# Working through a minibinder interface with a DUF6881 protein

The target is a DUF6881 domain-containing protein from Hyphomicrobiales: MALAVDYIKVGWKQNALDTPLLLYSELDDKRWEVRKVEVFPDGSLGYADRSTPEGTTFLSLEPLPTLLQIALMPEFDAVAITKDEFETIWLKATVRTSEA

The starting design is a minibinder of 94 residues: NEEEEAEKEMEEIYEEIRKSFGHEPSEQFEKLMKLVREFFKKFVKVTSRKEFRKVEKEVIKKLKKDFPPDEIFFFSHLLQRLFFRHLRRRKRKQ

Predicted structure:
């Protein structure tokens, strides 16, 4: 069974065509996305998991590149994040707005 | 007529993306944009997420032969946004 081992946040620096500001990914040990949240310029959140994707967000059809590889594109910033940081945005996207 | 509208939409897309860079587009960017133009024609009539994913899967399969993973990552997310942008544009005309 593949378990989630990495959490990353990718910033899209130049937002043409309503591209996301931020992409949050939960990755398994082979770098396949398990869960994903996209933060859009209008403030909306898209999300996806492996069961039934909803809205306008999709899990990647490929294993994600490493953070260093993603950062080769000048359009992106990429950093590792904690599981807690991912869970916070996941809850905002799926069930409710954070009360903080 | 429909083909002309698609070409006009694609030109708007190209200019919007080009302007977002703030610098002269690279040769690799231009190569990617030619592929986006080619594939935009394939999904301009697609209205379902399921059909779009089939098109996206085939596009990525082709790109893997010539492009590194970071460019595929960028391209796949761009195609997803173009698809939904096109769907929103289609709804406004109805």
């Amino acid at each position: 069974m593949a378990l989630a081992v990495d959490y990353i946040k990718v910033g899209w620096k130049q937002n043409a065509l309503d591209t996301p500001l931020l992409l949050y990914s939960e990755l398994d040990d082979k770098r396949w996305e398990v869960r994903k949240v996209e933060v859009f310029p209008d403030g909306s959140l898209g999300y996806a998991d492996r069961s039934t994707p909803e809205g306008t967000t999709f899990l990647s059809l490929e294993p994600l590149p490493t953070l260093l590889q993603i950062a080769l594109m000048p359009e992106f910033d990429a950093v590792a994040i904690t599981k807690d940081e991912f869970e916070t945005i996941w809850l905002k996207a799926t069930v409710r707005t954070s009360e903080a | 007529n429909e083909e002309e509208e698609a070409e006009k939409e694609m030109e708007e897309i190209y200019e919007e993306i080009r302007k977002s860079f703030g610098h002269e587009p690279s040769e690799q960017f231009e190569k990617l944009m030619k592929l986006v133009r080619e594939f935009f024609k394939k999904f301009v009539k697609v209205t379902s997420r399921k059909e779009f994913r089939k098109v996206e899967k085939e596009v990525i399969k082709k790109l893997k032969k010539d492009f590194p993973p970071d460019e595929i990552f960028f391209f796949s997310h761009l195609l997803q946004r173009l698809f939904f942008r096109h769907l929103r544009r289609r709804k406004r005309k109805q």

Binder helix 4 lies across a largely hydrophobic target surface that includes Val10, Trp12, Leu23 and Phe76. Helix 3 follows the target loop bearing Phe58 and Leu61, while helix 1 meets the loop around target Leu17.

All structures and outcomes here are computed rather than measured, with each change's effect inferred from a prediction of the interface. Changes always refer to binder residues, and each candidate is built on, and compared with, the best design so far.

## The hydrophobic surface and its rim

Q: Binder Asp70 touches target Leu72 and Met73, and binder Arg88 forms a salt bridge with target Asp18. True or false: Asp70Ile with Arg88Asp strengthens predicted binding.

A: False; predicted binding gets weaker. The isoleucine meets target Pro65, Gln69, Ile70 and Met73, but the new aspartate finds no steady partner. Replacing a salt bridge with a like charge may contribute.

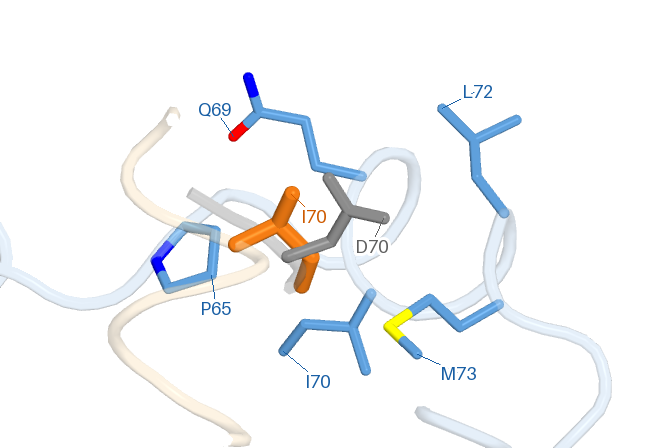
Asp70Ile, with the old side chain gray, the new one orange, and target Pro65, Gln69, Ile70, Leu72 and Met73 blue. These views use one predicted model apiece and draw its polar contacts as dashes; only those that persist from model to model count as bonds in the text.

Q: Binder Ser20 grazes target Gln14 and Ala16, and binder Glu56 rests on target Leu61. Do Ser20Arg and Glu56Leu sacrifice predicted binding strength?

A: Yes, a great deal of predicted strength is lost. The arginine pairs with target Glu75 and the leucine adds target Phe58, but the binder shifts and its Arg53 loses a hydrogen bond. The new contacts may come at the expense of overall fit.

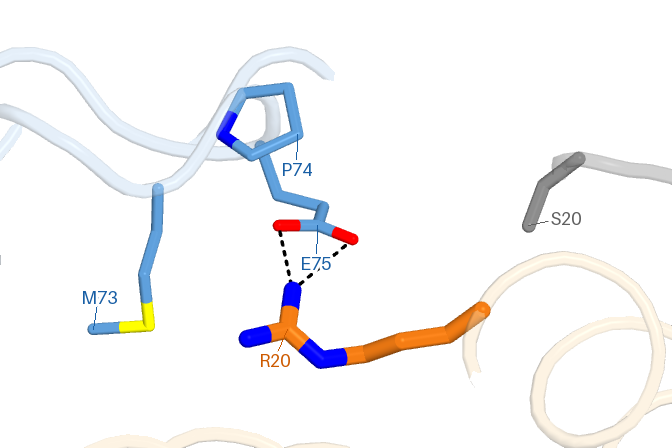
Ser20Arg near target Met73, Pro74 and Glu75, with the old binder laid onto the new pose.

Q: Binder Ile13 touches target Leu17, and binder Phe73 sits among target Val10, Leu64, Pro65, Ile70 and Phe76. Do Ile13Tyr and Phe73Tyr leave predicted affinity intact?

A: Predicted affinity actually increases, and both changes are kept. Binder Tyr73 trades target Ile70 and Phe76 for Leu23, binder Tyr13 only brushes target Thr19, and binder Ser26 gains hydrogen bonds to target Glu75. Better seating may explain the gain, though neither tyrosine can be credited alone.

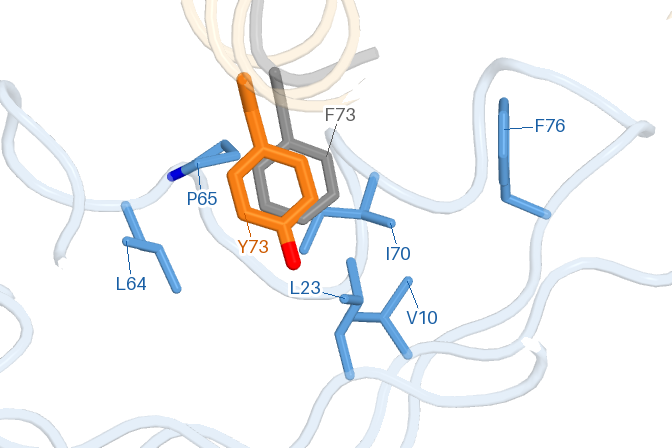
Phe73Tyr among target Val10, Leu23, Leu64, Pro65, Ile70 and Phe76.

Q: Binder Tyr13 brushes target Thr19, and binder Ser20 now lies against target Gln14 and Asn15. Could you tell me whether Tyr13Met with Ser20Arg improves modelled affinity?

A: No, modelled affinity drops. The methionine reaches target Leu17, while the arginine turns to target Glu75, which loses its hydrogen bond to the binder's Ser26 backbone. The long arginine may disturb this rim.

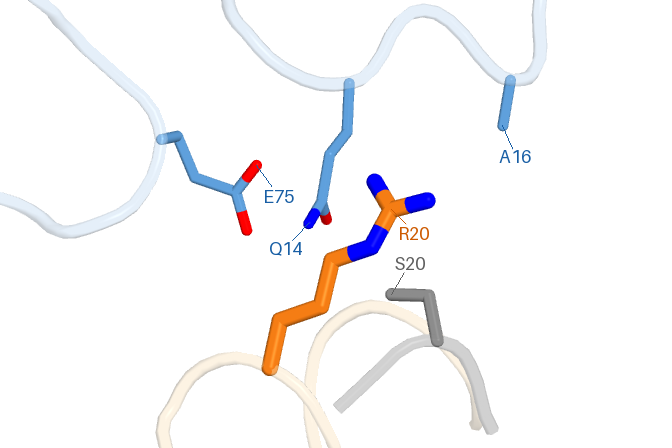
Ser20Arg with target Gln14, Ala16 and Glu75, the old binder overlaid on the new pose.

## The flanking loops

Q: Binder Gln80 touches target Phe58, and binder Arg88 pairs with target Asp18. Compared with the best design so far, does the Gln80Trp and Arg88Lys version have improved predicted binding?

A: No, predicted binding has declined. The tryptophan keeps target Phe58 and bonds to target Thr56's backbone, but binder Phe84 loses that phenylalanine and the lysine holds no partner. Crowding by the indole is a plausible cause.

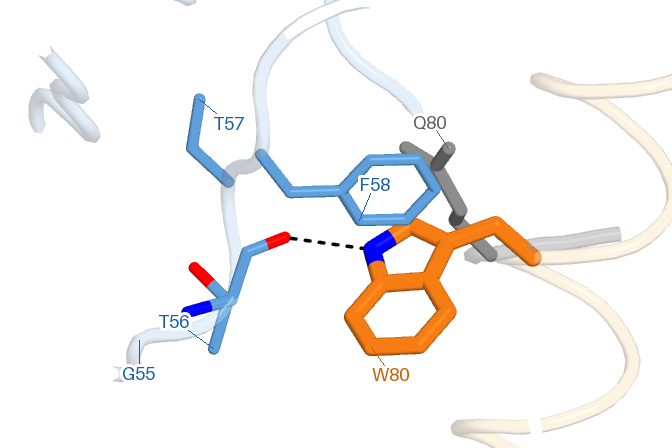
Gln80Trp beside target Gly55, Thr56, Thr57 and Phe58.

Q: Binder Ser20 contacts target Gln14 and Asn15, and binder Asp70 now contacts target Pro65 and Gln69. Is the candidate with Ser20Arg and Asp70Ala worth pursuing?

A: Not for binding, which is predicted to be about the same, so neither change is kept. The alanine retains both neighbours, suggesting that the acid is dispensable. The arginine stays by target Asn15 this time.

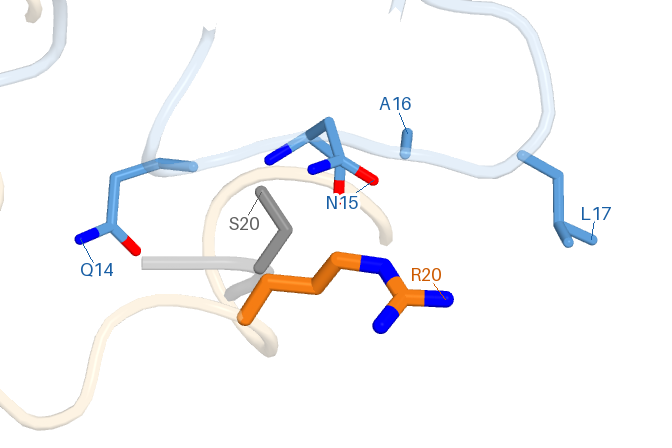
Ser20Arg beside target Gln14, Asn15, Ala16 and Leu17.

Q: Binder Arg49 hydrogen-bonds to the backbone of target Pro53 and Gly55, and binder Gln80 touches target Phe58. True or false: Arg49Thr with Gln80Trp strengthens computed binding.

A: False; computed binding gets weaker. The threonine merely skims target Glu54, probably too short to hold the loop. The tryptophan again bonds to target Thr56 while binder Phe84 loses target Phe58, so either change could be responsible.

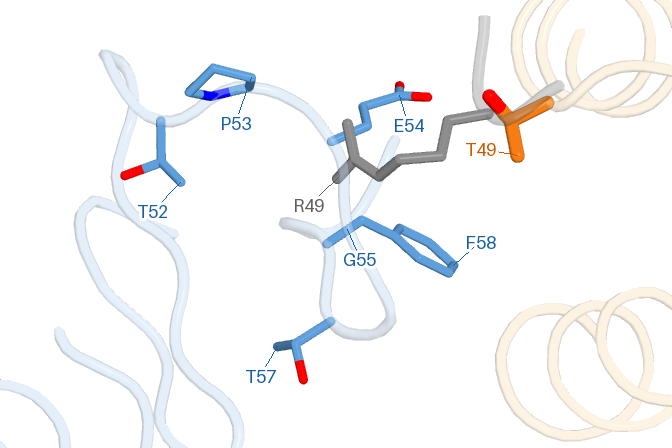
Arg49Thr beside target Pro53, Glu54, Gly55 and Phe58.

Q: Binder Ile60 lies against target Leu61 and Glu62, and binder Arg85 forms a salt bridge with target Asp18. Do Ile60Arg and Arg85Asn sacrifice predicted strength?

A: Yes, the predicted loss is large. The new arginine pairs with target Glu62, and the asparagine bonds only to target Asp18's backbone. Binder Arg49, Glu56 and Lys64 each lose a contact, so a loosened helix 3 may compound the missing salt bridge.

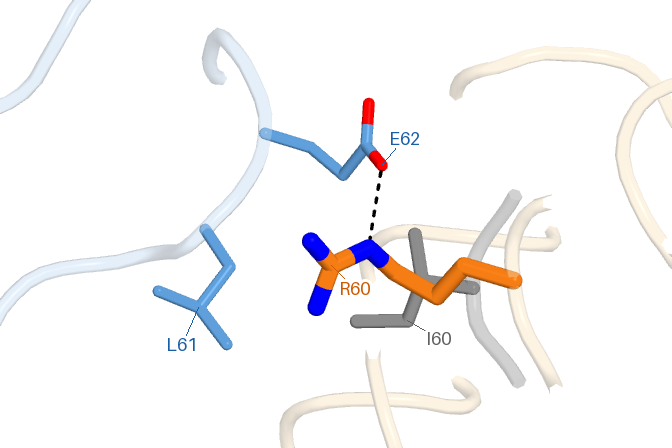
Ile60Arg against target Leu61 and Glu62.

Q: Binder Arg81 touches target Pro20 and Phe40 and bonds to target Glu38 and Thr56, while binder Arg88 pairs with target Asp18. Do Arg81Lys and Arg88Lys leave expected affinity intact?

A: Yes, expected affinity is essentially intact, though neither change is adopted. Binder Lys81 preserves the salt bridge and backbone hydrogen bond, which may suffice. Binder Lys88 has no steady contact, so that position's salt bridge appears dispensable here.

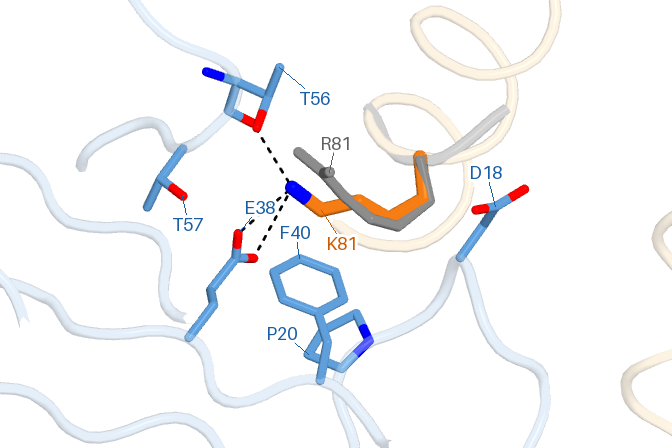
Arg81Lys among target Pro20, Glu38, Phe40 and Thr56.

## Helix 4 and its neighbours

Q: Binder Phe40 has no steady target contact, and binder Tyr73 touches target Val10, Leu23, Leu64 and Pro65. Could you tell me whether Phe40His with Tyr73Trp improves predicted affinity?

A: Yes, predicted affinity improves, and both changes carry forward. The tryptophan gives up target Leu23 but adds Ile70, Met73 and Phe76, and helix 1 gains contacts with target Trp12, Ala16 and Leu17. The larger ring plausibly fills this hydrophobic patch better, although the histidine, still without a target partner, could act indirectly.

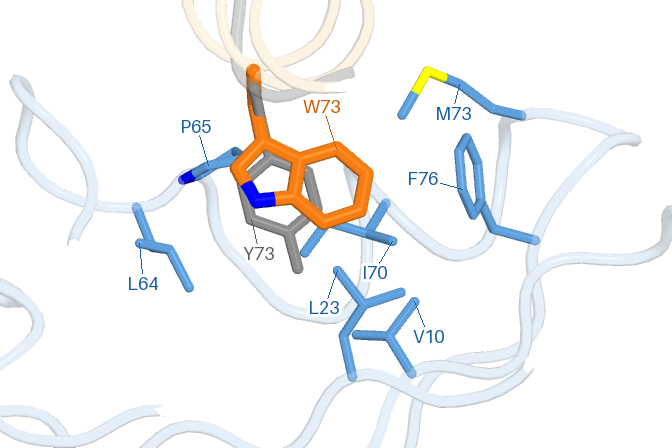
Tyr73Trp among target Val10, Leu23, Leu64, Pro65, Ile70, Met73 and Phe76.

Q: Binder Arg53 lies on target Phe58 and Leu61 and bonds to target Leu59's backbone, while binder Phe83 has no steady partner. Is Arg53Leu with Phe83Tyr worth pursuing?

A: Not for binding; the prediction is essentially unchanged, and the candidate is set aside. The leucine keeps both nonpolar contacts and the tyrosine makes none, so packing may matter more than the hydrogen bond.

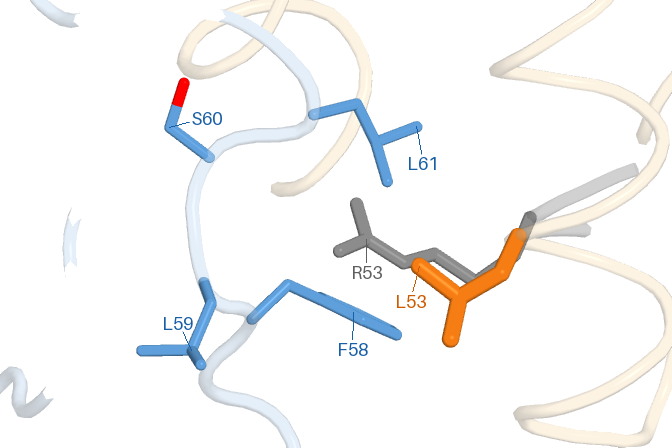
Arg53Leu beside target Phe58, Leu59 and Leu61.

Q: Binder Arg81 touches target Thr19, Pro20 and Phe40 and bonds to target Thr56, while binder Arg88 pairs with target Asp18. True or false: Arg81Met with Arg88Asn strengthens modelled binding.

A: False; modelled binding weakens. The methionine keeps only target Thr19 and Pro20, the asparagine holds nothing, and binder Glu16 sits close to target Asp18. Removing two positive charges probably suits this acidic region poorly.

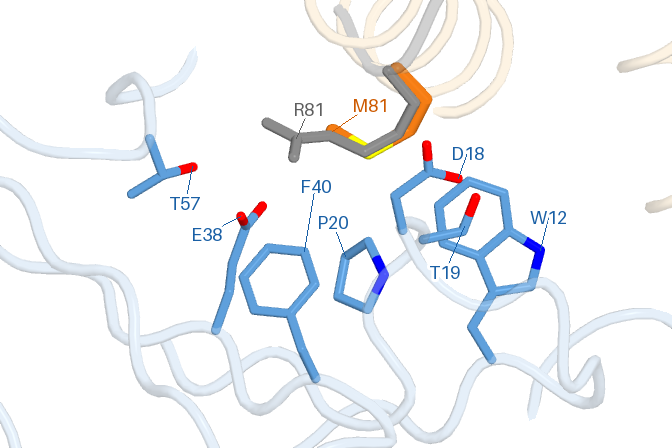
Arg81Met among target Asp18, Thr19, Pro20, Glu38 and Phe40.

Q: Binder Ser20 touches target Gln14 and bonds to target Asn15's backbone, while binder Phe83 lacks a partner. Does the Ser20Arg and Phe83Tyr version improve predicted binding over the best design so far?

A: No, predicted binding has declined. The tyrosine reaches target Thr56 and Phe58 and the arginine pairs with target Glu75, but binder Tyr13 and Ile17 lose contacts. Every candidate in which this arginine reaches that glutamate fares worse, suggesting that it pulls the rim out of place.

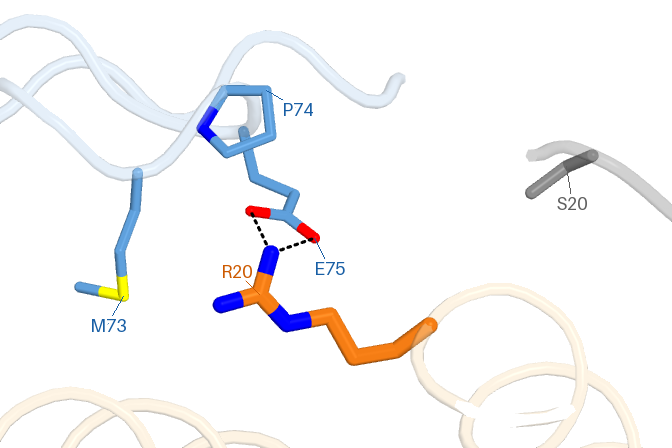
Ser20Arg near target Met73, Pro74 and Glu75, with the old binder superposed on the new pose.

Q: Binder His77 touches target Trp12 and Leu23 and hydrogen-bonds to target Lys36, while binder Phe84 covers target Thr56 and Phe58. Do His77Leu and Phe84Ala sacrifice computed strength?

A: No, computed strength is roughly preserved, but the changes are not kept. The leucine trades target Lys36 for Phe76, and the alanine retains only target Thr56. Binder Phe83 now meets target Phe58, perhaps compensating.

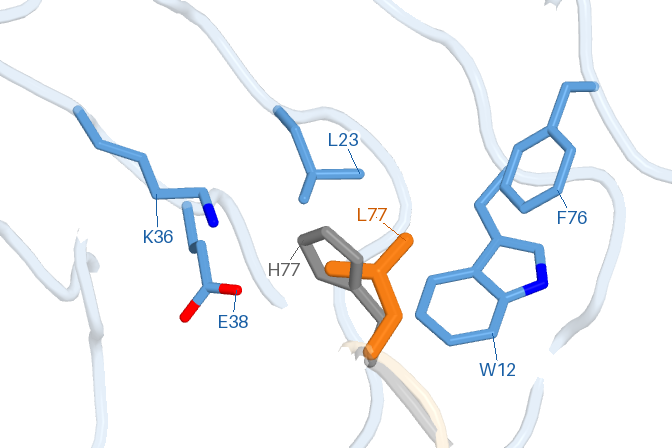
His77Leu among target Trp12, Leu23, Lys36 and Phe76.

## The edges of the site

Q: Binder Arg53 engages target Phe58, Leu59 and Leu61, and binder Arg88 pairs with target Asp18. Do Arg53Tyr and Arg88His leave predicted affinity intact?

A: No, predicted affinity drops. The tyrosine reproduces the old contacts, whereas the histidine has none that last. Lost positive charge may matter, since the tolerated lysine at binder position 88 also lacks the salt bridge but stays charged.

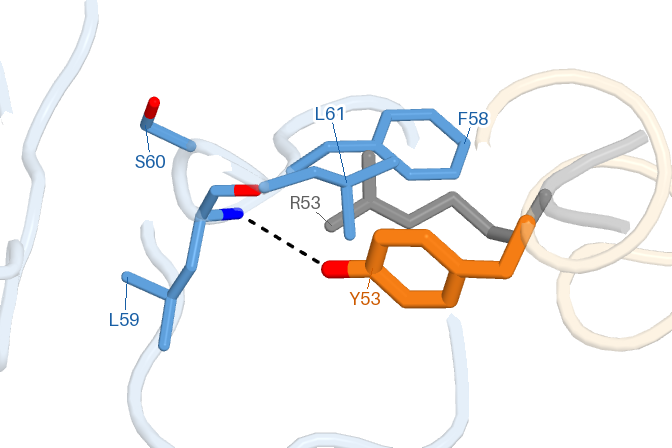
Arg53Tyr beside target Phe58, Leu59 and Leu61.

Q: Binder Lys57 rests on target Leu61, and binder Asp70 touches target Pro65, Gln69 and Met73. Could you tell me whether Lys57Ala with Asp70Ser improves expected affinity?

A: No, expected affinity is steady, and the best design so far stands. The serine keeps all its neighbours, while the alanine hardly reaches target Leu61, suggesting that the lysine contributes little.

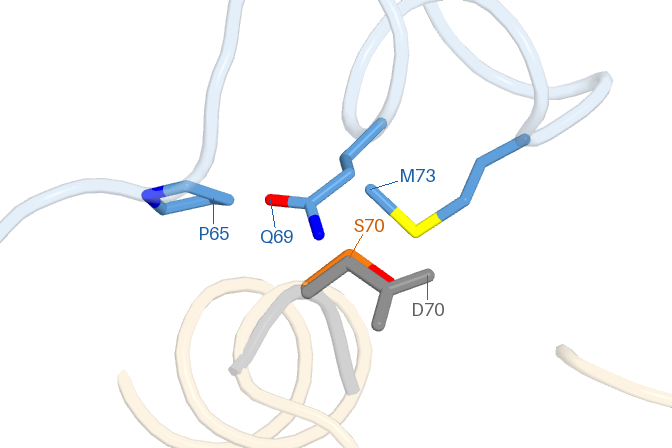
Asp70Ser beside target Pro65, Gln69 and Met73.

Q: Binder Glu16 touches target Ala16 and bonds to target Leu17's backbone, while binder Arg81 engages target Thr19, Pro20, Phe40 and Thr56. Is Glu16Pro with Arg81Lys worth pursuing?

A: No, it is predicted to bind worse. The lysine keeps target Pro20 and Thr56 and pairs with target Glu38, but the proline loses the hydrogen bond, and binder Tyr13 and Ile17 shed contacts. With lysine tolerated earlier, proline distorting helix 1 seems the likelier cause.

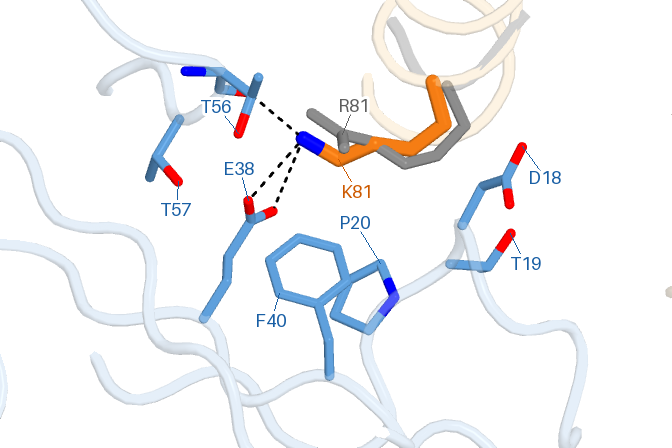
Arg81Lys among target Thr19, Pro20, Glu38, Phe40 and Thr56.

## The whole interface

The best design overall carries Ile13Tyr, Phe40His and Phe73Trp, and its predicted binding is far better than the start's: NEEEEAEKEMEEYYEEIRKSFGHEPSEQFEKLMKLVREFHKKFVKVTSRKEFRKVEKEVIKKLKKDFPPDEIWFFSHLLQRLFFRHLRRRKRKQ

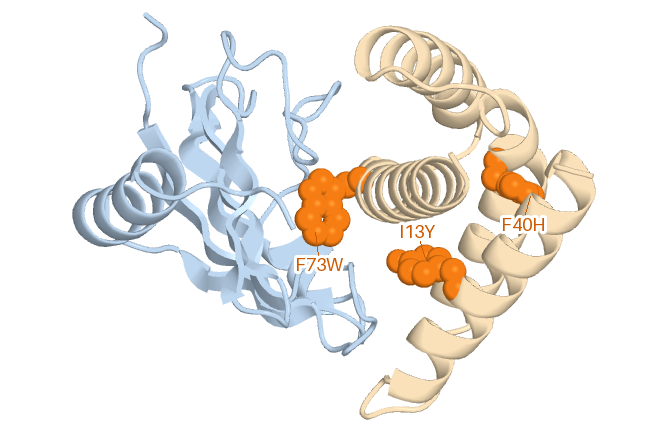
The final complex, with the target pale blue, the binder pale orange and side chains that differ from the start as orange spheres.

The predictions favor a large aromatic at binder position 73, with tryptophan spanning the hydrophobic patch, and a helix 1 whose Tyr13, Glu16 and small Ser20 hydrogen-bond to the neighbouring target loop. They also favor binder Arg49 against the target backbone, Ile60 against target Leu61, and positive side chains at binder positions 81, 85 and 88, near target Glu38 and Asp18. Because the changes come in pairs, these individual roles remain inferences.

The binder tolerates leucine at 53 or 77, alanine at 57 or 84, and alanine or serine at 70, without predicted gain. The predictions argue against arginine at 20 or 60, tryptophan at 80, proline in helix 1, and stripping positive charge from helix 4. On this target, they favor keeping the existing loop contacts over gaining a salt bridge that disrupts them.